Mutations in a minibinder against Entotheonella protein-glutamate methylesterase

A loop isoleucine marks this site on protein-glutamate methylesterase from Entotheonella, offering its branched, nonpolar side chain to a 63-residue helical minibinder. All structures and binding effects described here are inferred by computation, and none has been observed experimentally.

Target sequence: MDGRIIAIGCSTGGPRALKTIIPYLPADFPAAILVVQHMKKLHTQQLAMQLDRLSHLEVKEAEAGDRILAGRVLLAPGGMHMVAGMGKRVTLLDTDPVNFVKPSVDVLFESVATVYGERSIGVVLTGIGHDGAEGARLIRTAGGRVIAEDQSTCVIFGMPKAVIDDKLAHEIQPLQHIAPRLKSLTKPQQ

Starting binder: MTKEEFDRLVKIAVEAAKKGEYEEAFKAAIKAEEGVPPELTRTKSYEILKDVLDEIAEKLGLQ

Predicted structure:
């Protein structure tokens, strides 16, 4: 079966949350990961470098046309929206902010739902506001799976709360459980 | 929460952060976020709240 895609959205507290997930994924992780962290332009490159240093996976700030590959993590650059495009490559869009943020989790999640359908897994972590809730709805409607970070581990229980309150989460998981769940959900099926 | 109360909490958070009083800034900012009605999330004050929360979280080691 064609591989699953994981899309992760986060804001305040997100860098710490990502460091609790991405480094725990094995080098042979069978899924690609696309990440939106609400962060300003110059900081997203630094975050990607930090995660890459800590991880078994390749982690980089996305560039237009980057391939979406198992074992690769692409972090949306601050100041641009990132979408999963046809042909398993990302596209960067310099369009208006969505939910007053750029990159927006909703923009990423909508694209992943459209391109990957039931193979999509949306993960919404700590953050202010509600960016990601509409995208999570689209992932769920496409037959994908939605995980929200549990309140007990959030720095800001905003973005996950919006997903949970709208009854969009299939799973509500404390941060330390998320990497194990992603490993389980992406195992090849016979 | 009213617009006036929201704007006041955001201002308190910003001013406390400028003074380096990050625990107090965080308390005010969280109260603003938890109480903000949906119609105020499209305002300039909300963008300011977002920015100051990221700064506060960094200073408190939560980022």
């Amino acid at each position: 079966m064609d591989g699953r895609i994981i899309a992760i959205g986060c804001s305040t507290g997100g860098p710490r949350a990502l460091k609790t997930i991405i480094p725990y994924l094995p080098a042979d992780f069978p899924a690609a990961i696309l990440v939106v962290q609400h962060m300003k332009k110059l900081h997203t490159q630094q975050l990607a470098m930090q995660l890459d240093r800590l991880s078994h996976l390749e982690v980089k700030e996305a560039e237009a046309g980057d391939r979406i590959l198992a074992g690769r993590v692409l972090l949306a650059p601050g100041g641009m929206h990132m979408v999963a495009g046809m042909g398993k490559r990302v596209t960067l869009l310099d369009t208006d902010p969505v939910n007053f943020v750029k990159p927006s989790v909703d923009v990423l999640f909508e694209s992943v739902a459209t391109v990957y359908g039931e193979r999509s897994i949306g993960v919404v972590l700590t953050g202010i506001g509600h960016d990601g809730a509409e995208g999570a709805r689209l992932i769920r409607t496409a037959g994908g799976r939605v995980i929200a970070e549990d309140q007990s581990t959030c720095v800001i229980f905003g973005m996950p709360k919006a997903v949970i309150d709208d009854k969009l989460a299939h799973e509500i998981q404390p941060l330390q459980h998320i990497a194990p769940r992603l490993k389980s959900l992406t195992k090849p099926q016979q | 929460m009213t617009k006036e109360e929201f704007d006041r909490l955001v201002k308190i958070a910003v001013e406390a952060a400028k003074k380096g009083e990050y625990e107090e800034a965080f308390k005010a900012a969280i109260k603003a976020e938890e109480g903000v009605p949906p119609e105020l999330t499209r305002t300039k004050s909300y963008e300011i709240l977002k920015d100051v929360l990221d700064e506060i979280a960094e200073k408190l080691g939560l980022q």

That isoleucine is target Ile128. The starting binder meets it with Glu33 from helix 2 and with Tyr46, Leu49, Lys50 and Leu53 from helix 4. Nearby, binder Arg42 rests against target Phe100, and the binder's tail reaches target Gly13, Arg16 and Val155. All mutations are in the binder, and each mutant is built from and compared with the template, the best design so far.

1. Phe26Leu raises predicted affinity. The phenylalanine, on helix 2, lies against target Val155 and Ile156, whereas the leucine only grazes Ile156. Reduced contact does not itself explain the gain, though the smaller, still nonpolar side chain may let the helix settle more comfortably beside this loop. The mutant becomes the template.

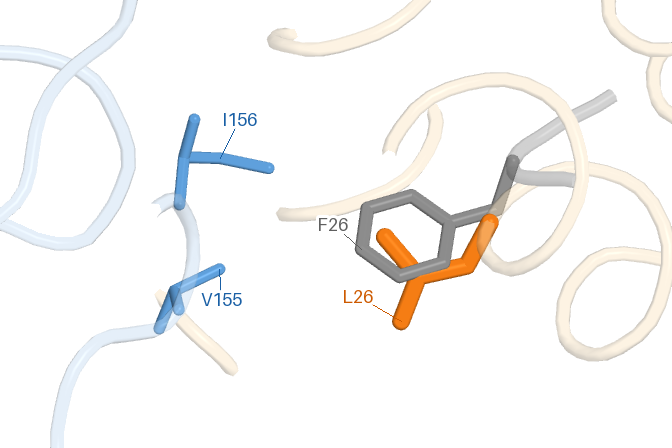
Phe26Leu beside target Val155 and Ile156, with the old side chain gray, the new one orange and target residues blue. The close-ups each come from a single predicted structure, whose polar contacts are dashed; a bond that most other predictions lack is treated as absent in the text.

2. With Leu53Asp, predicted affinity is far lower. The leucine, on helix 4, nestles against target Ile128 and Ile156, and the aspartate mutant cannot be placed reliably on the target. A likely reason is the cost of stripping water from a carboxylate between hydrocarbon side chains that offer it no hydrogen bonds. The template keeps Leu53.

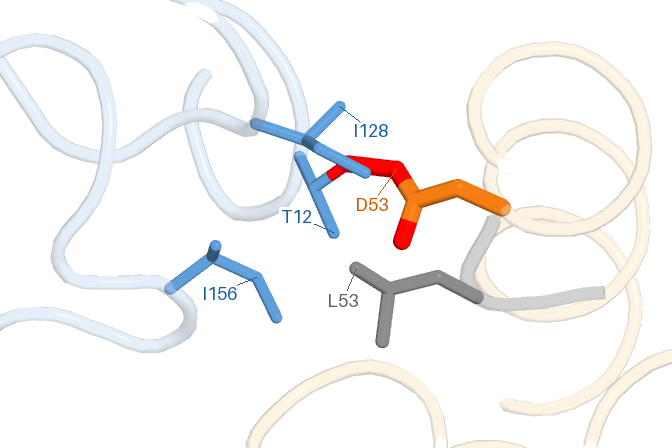
Leu53Asp with target Thr12, Ile128 and Ile156.

3. Ala57Gly + Gln63Arg lowers predicted affinity sharply. In the template, Ala57 on helix 4 brushes target Thr12, and terminal Gln63 hydrogen-bonds to the backbone of target Gly13. The mutant has no dependable bound arrangement. Glycine may loosen the helix, or arginine may sit poorly near the like charge of target Arg16, but their effects cannot be separated. Neither is kept.

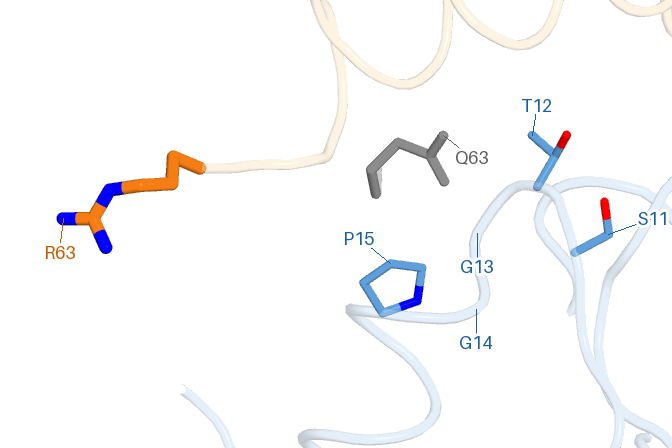
Gln63Arg, with the mutant laid onto the template's pose, beside target Ser11 through Pro15.

4. Tyr46Phe + Gln63Asn gives higher predicted affinity. On helix 4, removing the tyrosine hydroxyl gives up a hydrogen bond to the backbone of target Gly129, and the ring now rests on both Ile128 and Gly129. The shorter amide of Asn63 keeps the bond to target Gly13, adds contact with Pro15 and forms a main-chain hydrogen bond with Arg16. Elsewhere, binder Thr41 meets target His130 and binder Lys50 meets target His38. This suggests a closer overall fit, to which either mutation could contribute. Both enter the template.

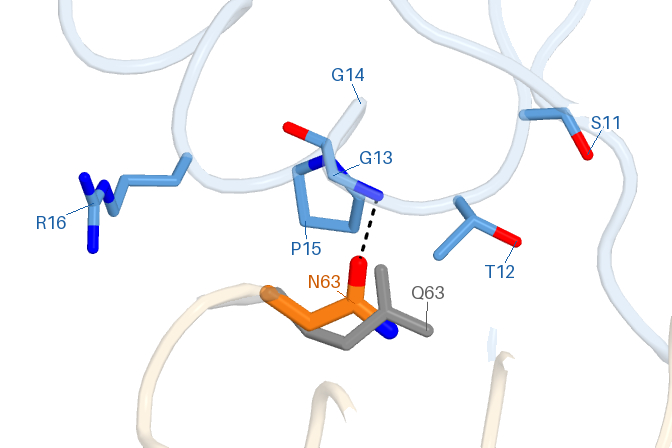
Gln63Asn beside target Ser11 through Arg16.

5. For Glu47Met + Gly61Lys + Leu62Trp, predicted affinity is much lower. Beforehand, Glu47 on helix 4 skims target Phe100, while in the tail Gly61 lightly touches target Arg16 and Leu62 leans on target Val155. The mutant's placement is too uncertain to assign contacts. Lysine could be repelled by Arg16, tryptophan could crowd Val155, and methionine removes a negative charge, so the cause stays open. The template is unchanged.

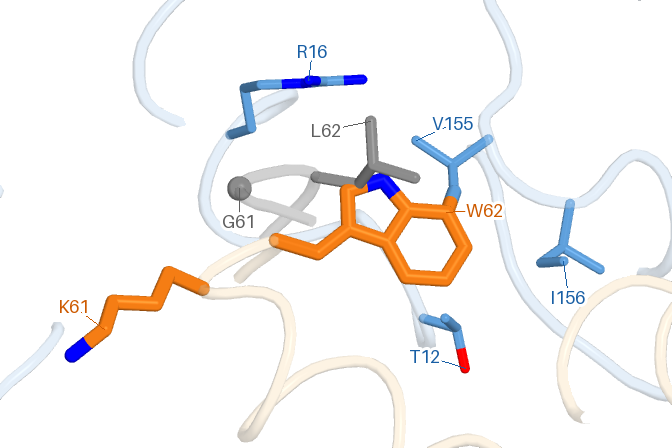
Leu62Trp and Gly61Lys with target Thr12, Arg16, Val155 and Ile156.

6. Glu47Leu + Gly61Pro also leaves predicted affinity far lower. The original residues make only glancing contact with target Phe100 and Arg16, yet no convincing complex emerges without them. Glycine permits backbone angles that proline cannot adopt, and the tail may need these to turn out of helix 4. That could also account for mutant 5, but both mutants lose Glu47 too, so neither position is isolated. The pair is dropped.

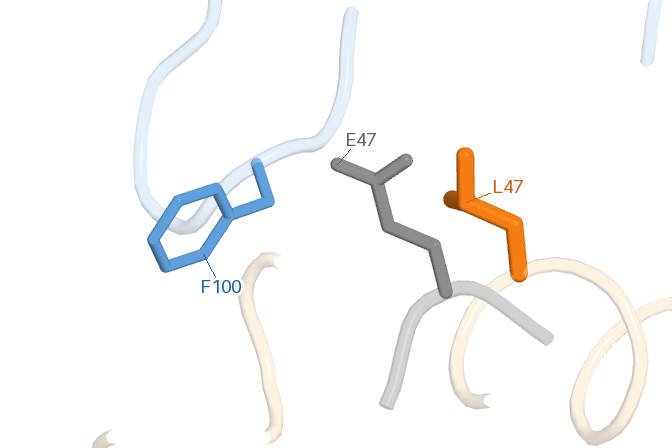
Glu47Leu next to target Phe100.

7. Lys50Asn brings a large fall in predicted affinity. From helix 4, lysine spans target His38 and Ile128, while asparagine reaches only Ile128. Binder Asp54 also loses its hydrogen bond to target Thr12, and a new contact between binder Glu33 and target Gly158 evidently fails to compensate. The position appears to need length, positive charge or both. Lys50 stays.

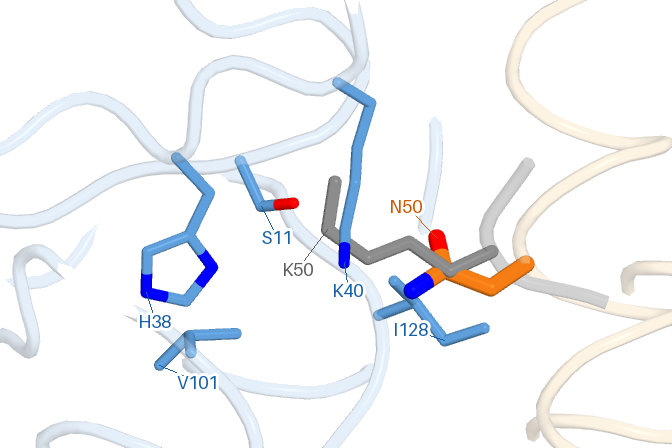
Lys50Asn among target Ser11, His38, Lys40, Val101 and Ile128.

8. Glu33Ala + Asp54Glu + Asn63Ser has far lower predicted affinity. Ala33 still touches target Ile128 and Ile156 but loses the hydrogen bond to the Gly129 backbone. The longer Glu54 no longer holds target Thr12, and Ser63 gives up the bonds to target Gly13 and Arg16, merely brushing Pro15 and Arg16. Binder Lys50 also leaves target His38. Although binder Glu34 newly contacts target Phe157 and bonds to its backbone, the combined loss of polar anchors probably outweighs this. None is carried forward.

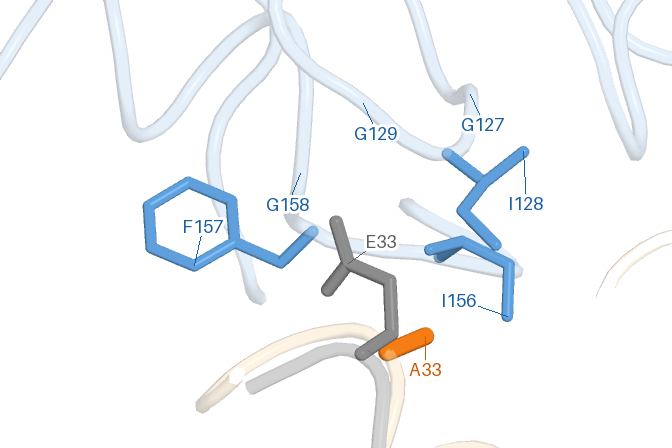
Glu33Ala with target Gly127 through Gly129 and Ile156 through Gly158.

9. Glu33Tyr + Thr43Ser + Asn63Gln lowers predicted affinity. Tyr33 retains the hydrogen bond to target Gly129 and spreads across Ile128, Gly129, Ile156 and Gly158. Binder loop position 43 has no lasting target contact with either side chain. Gln63 keeps target Gly13 and Pro15 but loses the main-chain bond to Arg16, and binder Thr41 and Lys50 part from target His130 and His38. Broader contact at one spot may come at the expense of fit elsewhere. The template stands.

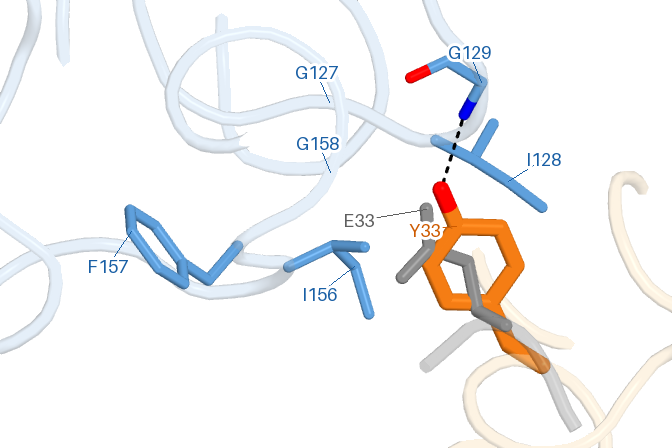
Glu33Tyr facing target Ile128, Gly129, Ile156, Gly158 and their neighbors.

10. With Lys50Arg, predicted affinity is higher. Arginine stays against target Ile128 and exchanges His38 for Val101. Since both asparagine and arginine lose His38, with opposite outcomes, that contact is unlikely to be decisive. A long, positively charged side chain fits both results, and the flat guanidinium group may offer extra surface for contact. Arg50 joins the template.

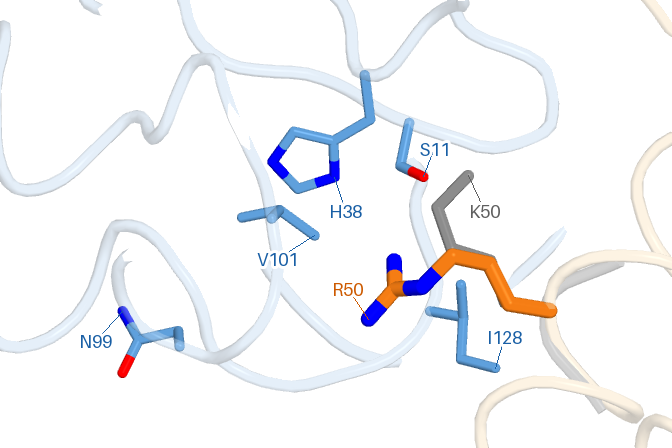
Lys50Arg among target Ser11, His38, Asn99, Val101 and Ile128.

11. Ile30Arg + Glu34Ala + Leu53Ala increases predicted affinity. On helix 2, position 30 trades nonpolar contact with target Ile156 for a hydrogen bond to the Val155 backbone, a natural partner for an arginine donor. Position 34 has no stable target contact before or after. Ala53 only grazes target Thr12 and Ile128, where leucine lay against Ile128 and Ile156, and binder Glu33 gains target Gly158. No single mutation can take the credit, but tolerance of alanine here suggests that Leu53Asp suffers more from charge than from lost bulk. All three pass into the template.

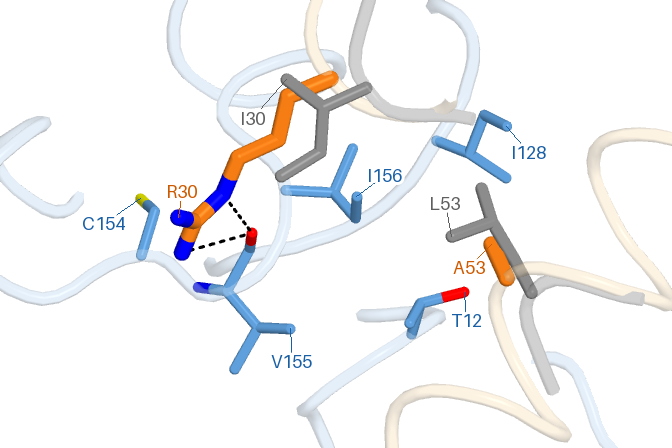
Ile30Arg and Leu53Ala with target Thr12, Ile128, Cys154, Val155 and Ile156.

12. Arg42Thr + Phe46Trp + Asp54Gly results in lower predicted affinity. On helix 3, threonine maintains the arginine's contact with target Phe100. Trp46, despite its size, meets target Ile128 and Gly129 more faintly than phenylalanine does, and Gly54 remains near target Thr12 without the hydrogen bond. A poorly seated ring, the missing bond or a more flexible helix could each contribute. The mutant is set aside.

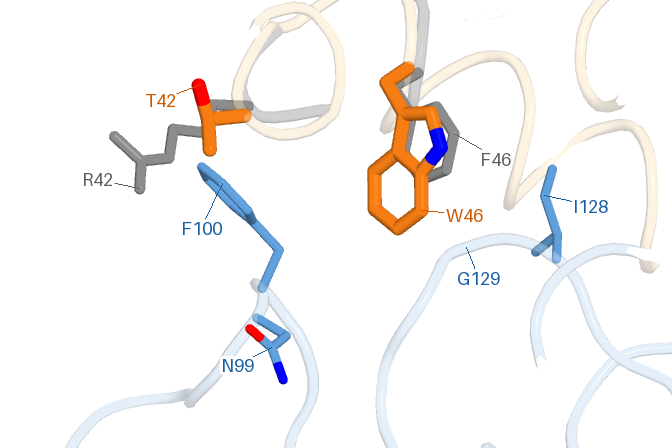
Phe46Trp and Arg42Thr with target Asn99, Phe100, Ile128 and Gly129.

13. Phe6Leu + Ile12Glu + Glu33Asp leaves predicted affinity about the same. Positions 6 and 12, on helix 1, have no persistent target contact in either design. Asp33 loses target Gly158 but keeps Ile128, Ile156 and the bond to the Gly129 backbone, so the shorter carboxylate seems to do much the same job. Binder Arg50 regains a contact with target Val101 that is absent from the current template. With no clear gain, the template is retained.

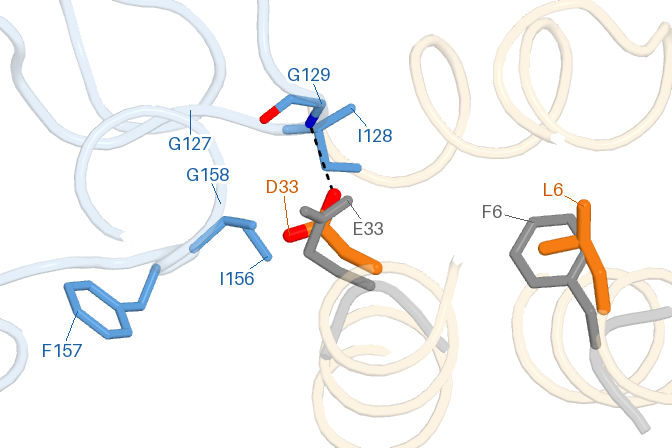
Glu33Asp and Phe6Leu, with target Gly127 through Gly129 and Ile156 through Gly158.

14. Ile12Glu alone makes little difference to predicted affinity. Neither side chain engages the target steadily, which probably explains why a negative charge is tolerated here but not at binder position 53. The mutation is not adopted.

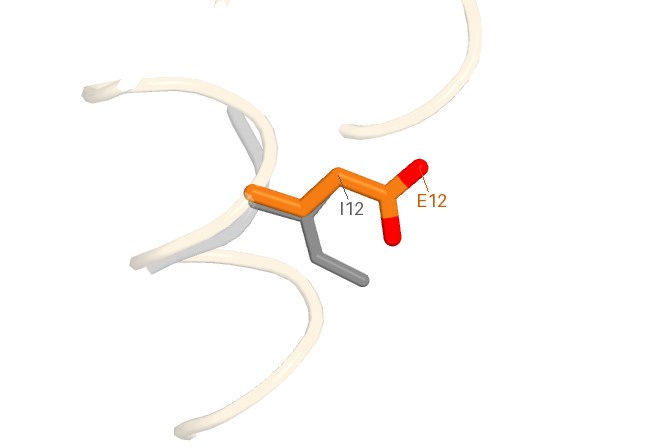
Ile12Glu, with no target residue close enough to draw.

15. After Ala16Leu + Glu58Asp, predicted affinity is essentially unchanged. Position 16 on helix 1 gains bulk, and position 58 on helix 4 shortens while keeping its charge. Neither has sustained contact with the target before or after, consistent with the neutral result. The template remains as it is.

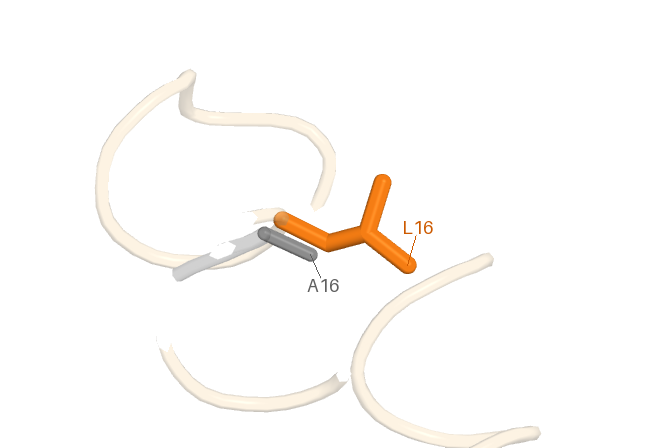
Ala16Leu, with no target residue near enough to appear.

16. Leu49Phe yields lower predicted affinity. Both side chains reach from helix 4 to target Ile128, so the contacts do not explain the drop. The rigid ring may fit this closely surrounded spot less well than leucine. Leu49 is kept.

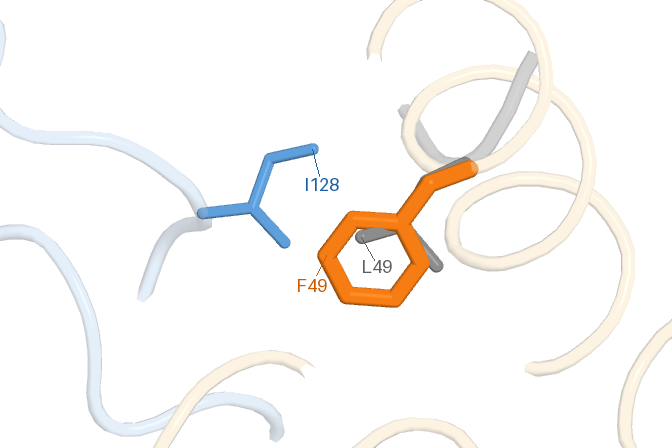
Leu49Phe beside target Ile128.

The best design overall is mutant 11, with far higher predicted affinity than the starting binder and a confidently modelled interface. It carries Phe26Leu + Ile30Arg + Glu34Ala + Tyr46Phe + Lys50Arg + Leu53Ala + Gln63Asn.

Final binder: MTKEEFDRLVKIAVEAAKKGEYEEALKAARKAEAGVPPELTRTKSFEILRDVADEIAEKLGLN

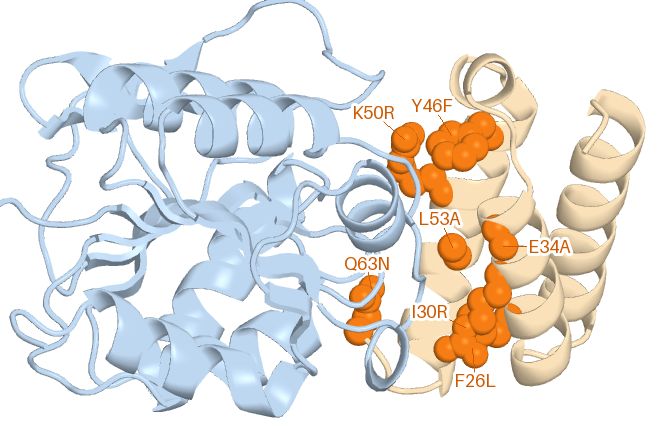
The whole final complex, with the target pale blue, the binder pale orange and side chains that differ from the start as orange spheres.

The predictions favor a binder that surrounds target Ile128 with moderately sized nonpolar side chains, Phe46 and Leu49, and a long, positively charged one at position 50, preferably arginine. Leucine is preferred to phenylalanine at binder position 26. At the flanks, binder Arg42 covers target Phe100 and binder Leu62 covers target Val155.

Around this center, the favored design makes hydrogen bonds, often to exposed target backbone. Binder Arg30 bonds to target Val155, a carboxylate at binder position 33 to target Gly129, and binder Asn63 to target Gly13 and Arg16. Binder Asp54 and Thr41 bond to target Thr12 and His130, respectively. No single mutation isolates the worth of these bonds.

The predictions argue most directly against aspartate at binder position 53, short neutral asparagine at 50 and phenylalanine at 49. Combined mutations also suggest caution about tryptophan at 46, glycine within helix 4, removing the polar anchors, and replacing Glu47 together with Gly61. The helix 1 positions tried have little predicted effect on binding.